Client: A histidine sits among alanines and leucines on a helix of my target, a RES domain-containing protein from Alphaproteobacteria. My 79-residue minibinder is modelled against that patch.

Target: MALEQIAVRPDGYRDALEASANGGRWSVPQNSTPGTSVLYTSMQRDGALAEVASYMIELTPLPRSNPLKVSTIALTASRVVRLQMGDLEALGVDRSRYGTRDYFVTQQIGAALEHLGVDGLIARSARYDCDNLMIFTTQHGFDQTLEVVSTEEVEWRDWARRRGMLKGLE

Starting binder: MKKKKKELFLKISDNYWIFVIIHETDDGVTLEPFEVDVDDDDDDDDEEYLRSRARRSRRGVFLSFRAFRVLMSILSANF

Computed backbone of the complex, before any changes:
């Protein structure tokens, strides 16, 4: 399967292909125990931006306007599974809490998929009406493509303001 | 002593087979990645240490029996 995906980095000097260091919805952090190594991508540019902006608007103080590095990534993956919301519910995910930061069940699903040799997970974004693709970097083969095709910079506060996400926060 | 069932070989579909260690527990299964026993322990007596690291729960993931059956069904349908 050959795909183009969007990854957004809040710090402009990080490698766009680097797996998340602090974990996420599908990945246990790498803190005191080796976690699940996941490269988070989105199928839509605005979806990737919404994921990062949604995190940044929760920070106190609100981060200054700074450029986000938005990368288009060309990749191939061979063992990709799509989990629809109904599948996630059957696996124990509470749909009403999908947008919260309670990641316990989804992190167990991510770890299980990695252990079962899945290299890609497609699931709905909690922040934007699109799908995300999570790449399990330990299962993504050396013979698979993973490369940055293009990069742009986006001022995150300008982008978020245009979408009405900063109402009452400035 | 815990009674455990191990499987090192799991058929997902006719075109997709994986090596995974499956331990049955009292209320579910623990999945562990299959580890290839590389020959570096021929020159090194640290095998007990390496085995201890490999057995730490940080490498396993627990699923209830229901979640495991659902996940296997989804994977079988996709692959």
């Amino acid at each position: 399967m050959a795909l183009e995906q969007i990854a957004v980095r809040p710090d402009g000097y990080r490698d766009a292909l680097e797996a998340s260091a602090n974990g996420g919805r599908w990945s246990v952090p790498q803190n005191s125990t080796p976690g699940t190594s996941v490269l988070y991508t989105s199928m839509q540019r605005d979806g990737a931006l919404a994921e990062v902006a949604s995190y940044m608007i929760e920070l106190t103080p609100l981060p200054r306007s700074n450029p986000l590095k938005v990368s288009t990534i060309a990749l191939t993956a061979s063992r990709v599974v799509r989990l629809q919301m109904g599948d996630l519910e059957a696996l124990g995910v509470d749909r009403s809490r999908y947008g919260t930061r309670d990641y316990f069940v989804t992190q167990q699903i991510g770890a299980a998929l990695e252990h079962l040799g899945v290299d890609g997970l497609i699931a709905r974004s909690a922040r934007y009406d699109c799908d995300n693709l999570m790449i399990f970097t330990t299962q993504h083969g050396f013979d698979q493509t993973l490369e940055v095709v293009s990069t742009e910079e986006v001022e995150w506060r300008d982008w978020a303001r245009r979408r009405g996400m900063l109402k009452g926060l400035e | 002593m815990k009674k455990k069932k191990k499987e090192l070989f799991l058929k997902i579909s006719d075109n997709y087979w994986i090596f995974v260690i499956i331990h049955e527990t009292d209320d579910g299964v623990t999945l562990e990645p299959f580890e290839v026993d590389v020959d570096d322990d021929d020159d090194d007596d640290d095998e007990e240490y390496l085995r201890s690291r490999a057995r730490r729960s940080r490498r396993g993931v627990f699923l209830s029996f229901r979640a495991f059956r659902v996940l296997m069904s989804i994977l079988s349908a996709n692959f």

Consultant: That is the target's His115. Every structure and binding effect here is inferred by computation, not observed. Each candidate adds binder mutations to the baseline, the best design so far.

Client: What about Pro33Ala with Ser57Arg? Strand residue Pro33 rests on target His115, while loop residue Ser57 has no lasting contact.

Consultant: The pair is predicted to be helpful and becomes the baseline. Ala33 keeps the histidine contact, and Arg57 finds no stable partner in this model. Alanine may suit a strand better than proline, but the contacts leave the gain unexplained.

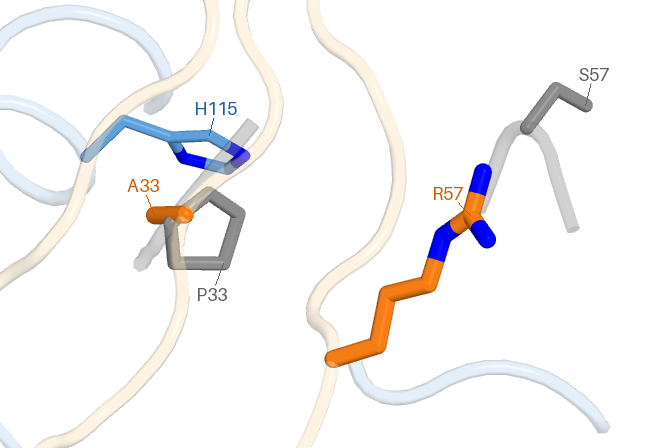
Pro33Ala and Ser57Arg with target His115, showing old side chains in gray, new ones in orange and target residues in blue. In every panel, a dashed line is a polar contact in that particular model; a bond that most other predictions lack is treated as absent in the text.

Client: Next, Leu8Tyr with Phe79Glu. Leu8 grazes target Leu116, and the terminal Phe79 lies against the target's Arg79, Val80, Val81 and Val118.

Consultant: These are predicted to be harmful, so the baseline stands. Tyr8 reaches Leu116, but Glu79 lets go of the target. A charged group is probably a poor substitute for a ring on that largely nonpolar surface.

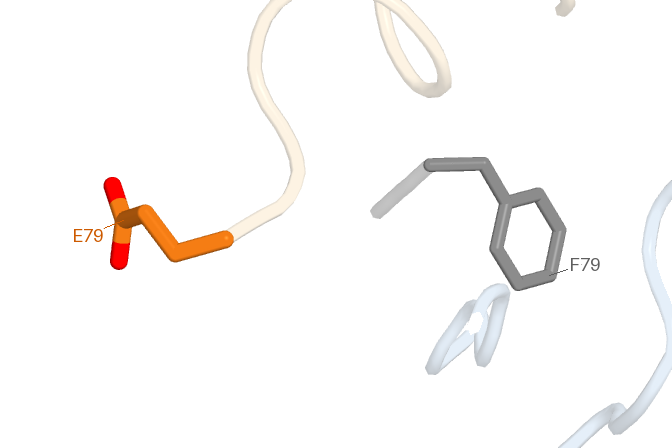
Phe79Glu, with the old binder laid onto the new pose and no target residue close enough to draw.

Client: And Arg58Leu with Arg66Tyr? Loop residue Arg58 leans on target His115, and helix residue Arg66 just brushes target Ala90.

Consultant: The prediction is severely harmful, and both are dropped. The binder has no reliable placement, so new contacts cannot be read. Losing two long, charged side chains may matter, but neither can be singled out.

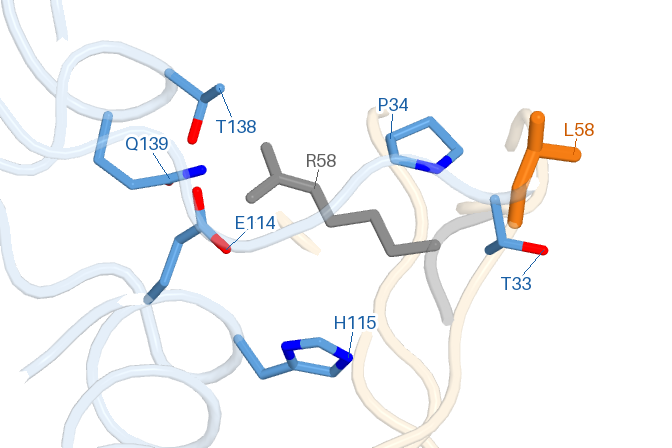
Arg58Leu laid onto the earlier design's pose, near target Thr33, Glu114, His115 and Gln139.

Client: How about Leu63Ser with Val70Met? Leu63 covers target Ala112, and Val70 meets target Ala90 and Leu91.

Consultant: This candidate is predicted to be very harmful and is discarded. Its position on the target is uncertain. Serine may strip away nonpolar cover, or methionine may crowd a close fit.

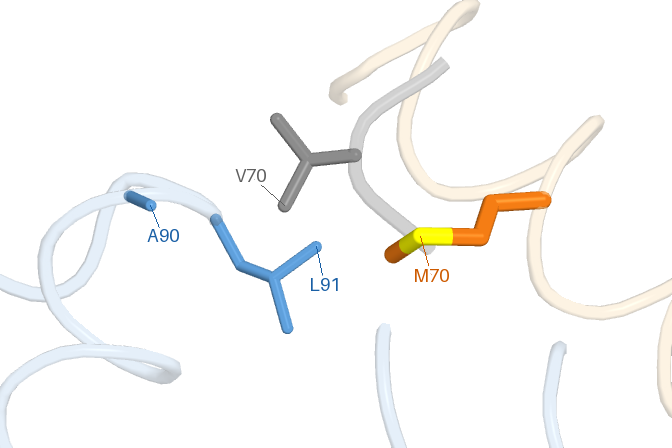
Val70Met laid onto the earlier design's pose, beside target Ala90 and Leu91.

Client: Consider Ala67Gln alone. That helix alanine only skims target Leu91.

Consultant: It is predicted to be helpful and joins the baseline. Gln67 hydrogen bonds to the target's Leu91 backbone and to Gln108. As the sole mutation it earns the credit, probably because its amide reaches polar groups that a methyl cannot engage.

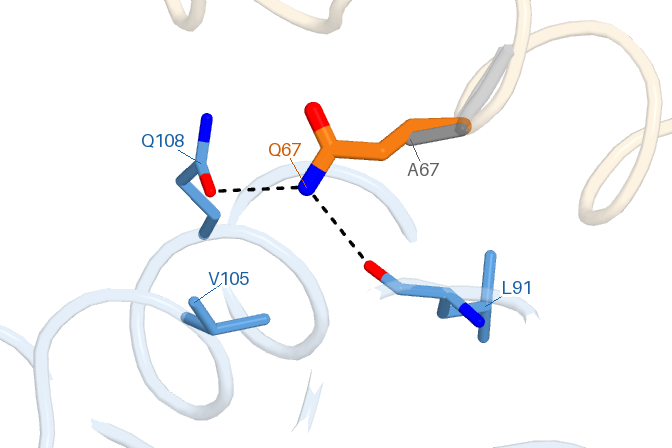
Ala67Gln among target Leu91, Val105 and Gln108.

Client: What of the strand mutations Ile12Leu and Tyr16Phe? Ile12 touches target Gly117, and Tyr16 has only a glancing contact with target Thr138.

Consultant: They are predicted to be harmless but bring no gain, so neither is kept. Both new side chains meet target Arg79 and Gly117, while binder contacts with Ala111 and Ala112 are lost elsewhere. The gains and losses may cancel.

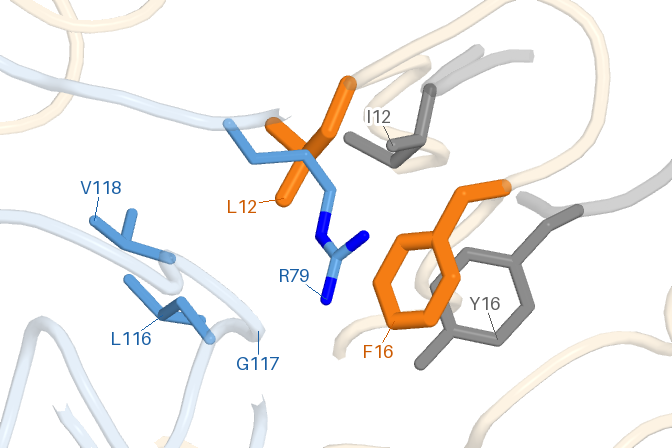
Ile12Leu and Tyr16Phe near target Arg79, Leu116 and Gly117, with the old binder laid onto the new pose.

Client: Then Arg59Gly with Val70Ala? Arg59 lies against target Thr33 and bonds through its backbone to His115. Val70 still meets target Ala90 and Leu91.

Consultant: Together they are predicted to be helpful, and both carry forward. Gly59 retains the backbone hydrogen bond, Ala70 keeps both partners, and binder Ile74 now reaches Leu91. A smaller residue at 70 may let the helix settle closer, though the loop mutation could contribute too.

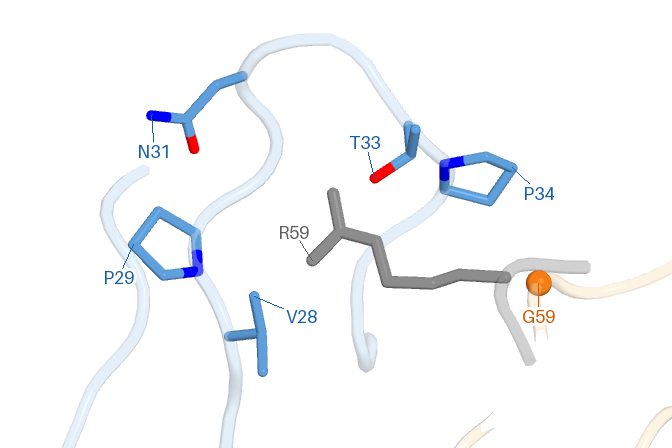
Arg59Gly near target Val28, Pro29, Asn31, Thr33 and Pro34.

Client: What does Glu32Pro do? That strand glutamate makes only faint contact with target His115.

Consultant: On its own it is predicted to be highly harmful, so Glu32 stays. Pro32 is just as marginal a contact, but the binder shifts and its Ala33 loses His115. Proline lacks a backbone NH and restricts chain geometry, so it likely distorts the strand facing the histidine.

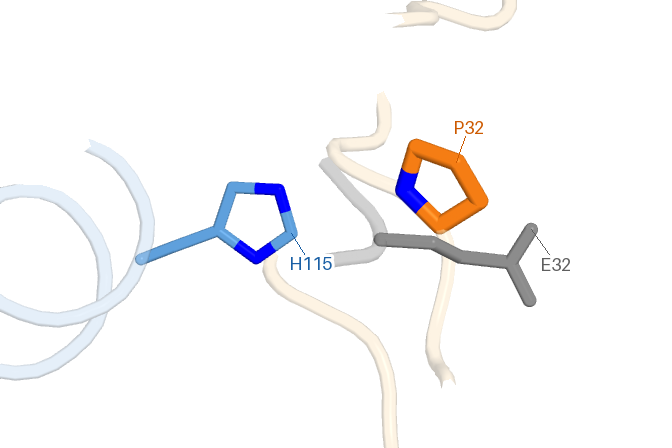
Glu32Pro beside target His115.

Client: And Ile74Glu with Phe79Ala? Ile74 nestles among target Leu83, Asp87 and Leu91, while Phe79 covers target Arg79 and Val81.

Consultant: The predicted effect is strongly harmful, leaving the baseline unchanged. Glu74 loses Leu91 and brings its negative charge close to Asp87, and Ala79 makes no persistent contact. Repulsion and lost nonpolar packing are both plausible causes.

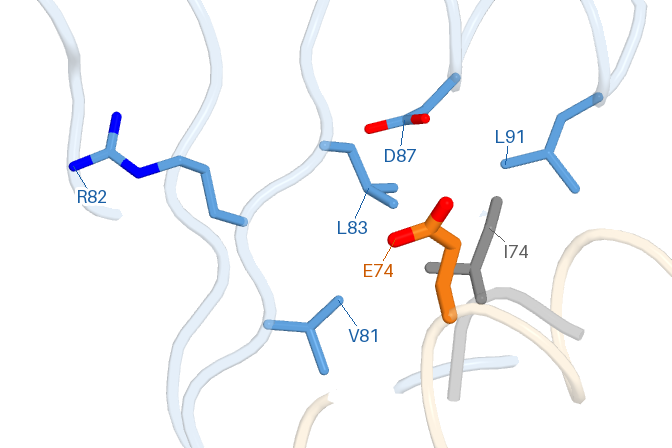
Ile74Glu near target Val81, Leu83, Asp87 and Leu91.

Client: Suppose Ile12Leu is paired with Asn78Gln. Ile12 now touches target Arg79, and helix residue Asn78 skirts target Val80, Val81 and Arg82.

Consultant: This combination is predicted to be helpful and becomes the baseline. Leu12 contacts Arg79 and Gly117, as does binder Tyr16, and Gln78 hydrogen bonds to the Arg82 backbone. Glutamine's extra methylene probably supplies the reach. Leu12 brings no net gain in its earlier pairing, which hints at Gln78 without isolating it.

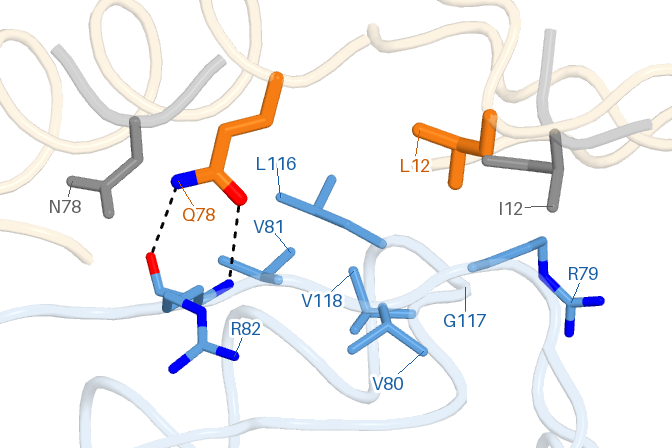
Ile12Leu and Asn78Gln near target Arg79, Val81, Arg82 and Gly117, with the old binder laid onto the new pose.

Client: How do Ile18Met and Val61Ile fare? Both are strand positions, with Ile18 against target Leu116 and Val61 against target Ala112 and His115.

Consultant: Harmless is the prediction, with no advantage, so the baseline holds. Met18 keeps Leu116 and Ile61 adds Ala111, while binder Tyr16 loses Gly117. These positions seem to tolerate modest changes in nonpolar shape.

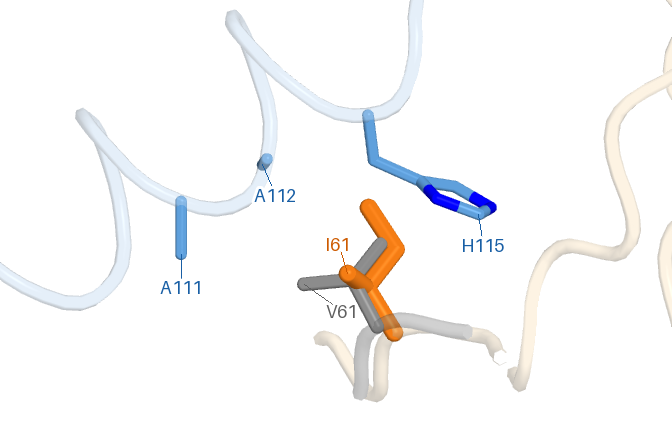
Val61Ile against target Ala111, Ala112 and His115.

Client: What about Arg57Ala with Ala70Glu? In this baseline, Arg57 lies along target His115 and hydrogen bonds to Gln139 and the Glu114 and His115 backbones. Ala70 meets target Ala90 and Leu91.

Consultant: They are predicted to be harmful and are set aside. Ala57 loses the arginine's whole network, and Glu70 keeps only Ala90. Arginine likely suits the exposed carbonyls near the end of the target helix, while glutamate may be too large and polar beside Leu91.

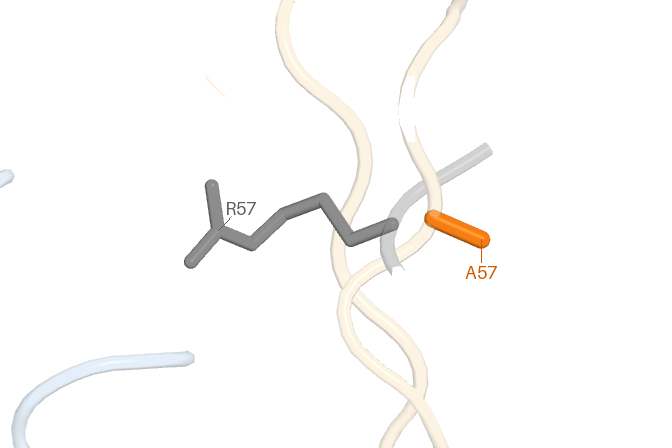
Arg57Ala, with the old binder laid onto the new pose and no target residue near enough to show.

Client: And Arg66Phe with Phe79Tyr? Arg66 now hydrogen bonds to the backbones of target Glu89 and Ala90. Phe79 still covers target Arg79 and Val81.

Consultant: This pair is predicted to be harmful, and neither is adopted. Phe66 touches target Gly92 but cannot make the arginine's hydrogen bonds. Tyr79 keeps Arg79 and bonds to the Val80 backbone, yet loses Val81. Either trade could account for the decline.

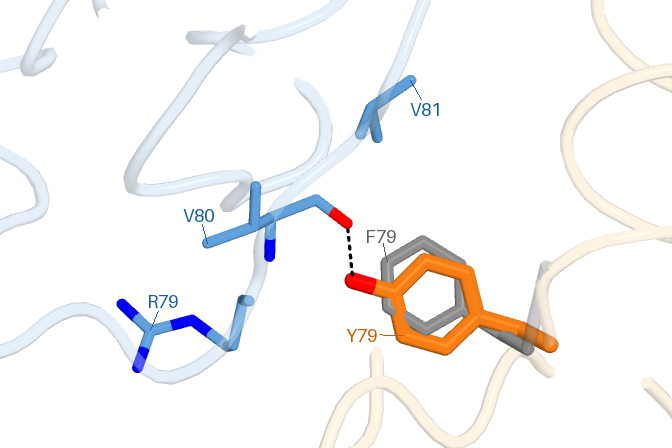
Phe79Tyr beside target Arg79, Val80 and Val81.

Client: What happens with Leu31Phe and Arg57Phe? Leu31 presses on target Leu116 and bonds through its backbone to His115. Arg57 holds target Glu114, His115 and Gln139.

Consultant: The result is predicted to be very harmful, so the baseline remains. Phe31 touches target Ala112 and Leu116 but loses the backbone bond, and Phe57 disengages. As with alanine at 57, missing hydrogen bond donors may be responsible, though the bulkier ring at 31 could add to the damage.

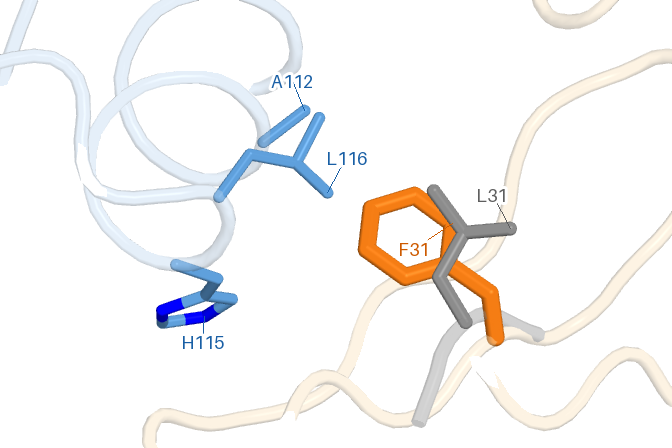
Leu31Phe near target Ala112, His115 and Leu116.

Client: And Ser13Val with Ala70Gly? Strand residue Ser13 lightly brushes target Ser78 and Arg79, and Ala70 sits against target Ala90 and Leu91.

Consultant: These are predicted to be harmful and are not retained. Val13 gains contact with Arg79, but Gly70 loses Ala90 and scarcely reaches Leu91. Removing the methyl probably leaves a gap, and glycine can also destabilize a helix.

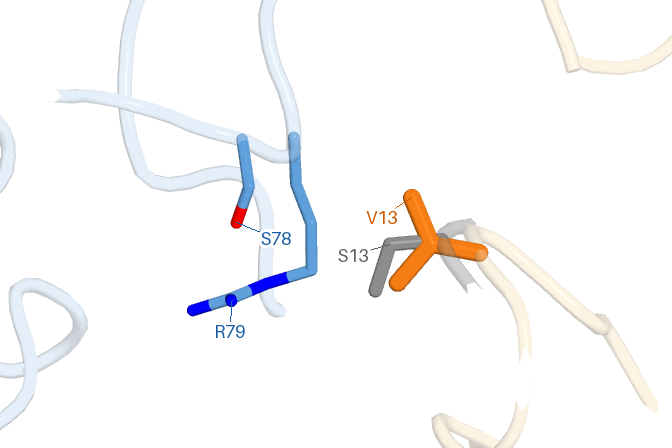
Ser13Val beside target Ser78 and Arg79.

Client: Which design comes out best overall?

Consultant: The one carrying Ile12Leu, Pro33Ala, Ser57Arg, Arg59Gly, Ala67Gln, Val70Ala and Asn78Gln. It is predicted to be far better than the start, with a confidently modelled interface.

Final binder: MKKKKKELFLKLSDNYWIFVIIHETDDGVTLEAFEVDVDDDDDDDDEEYLRSRARRRRGGVFLSFRQFRALMSILSAQF

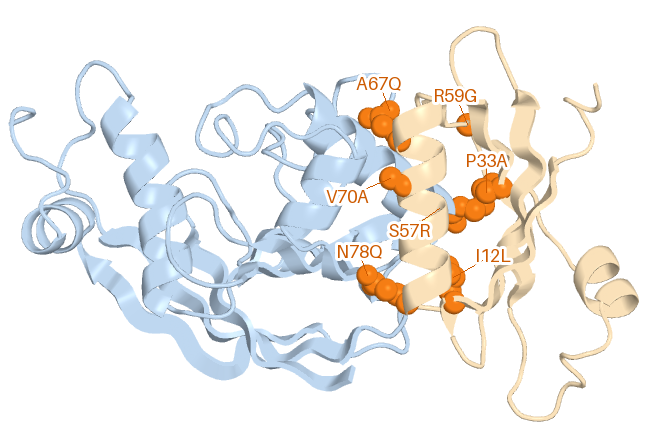
The whole final complex, with the target in pale blue, the binder in pale orange and side chains that differ from the start as orange spheres.

Client: So what does this target want from a binder?

Consultant: The predictions favor nonpolar contacts edged by long hydrogen bond donors. Binder positions 18, 31, 33, 61 and 63 cover target Ala112, His115 and Leu116 with small or medium nonpolar side chains. Leu12 and Tyr16 meet target Arg79 and Gly117. The binder helix is best served by alanine at 70 and isoleucine at 74 against target Leu91, with Leu75 and the terminal Phe79 on target Val81.

Around that core, they favor arginine at binder positions 57 and 66 and glutamine at 67 and 78, bonding to the target's backbone or to its Gln108 and Gln139.

They disfavor proline at binder position 32, acids at 70, 74 or 79, glycine or methionine at 70, serine at 63, and nonpolar or aromatic replacements for the interface arginines. Only Ala67Gln and Glu32Pro appear alone, so the other preferences are inferred from paired mutations and modelled contacts.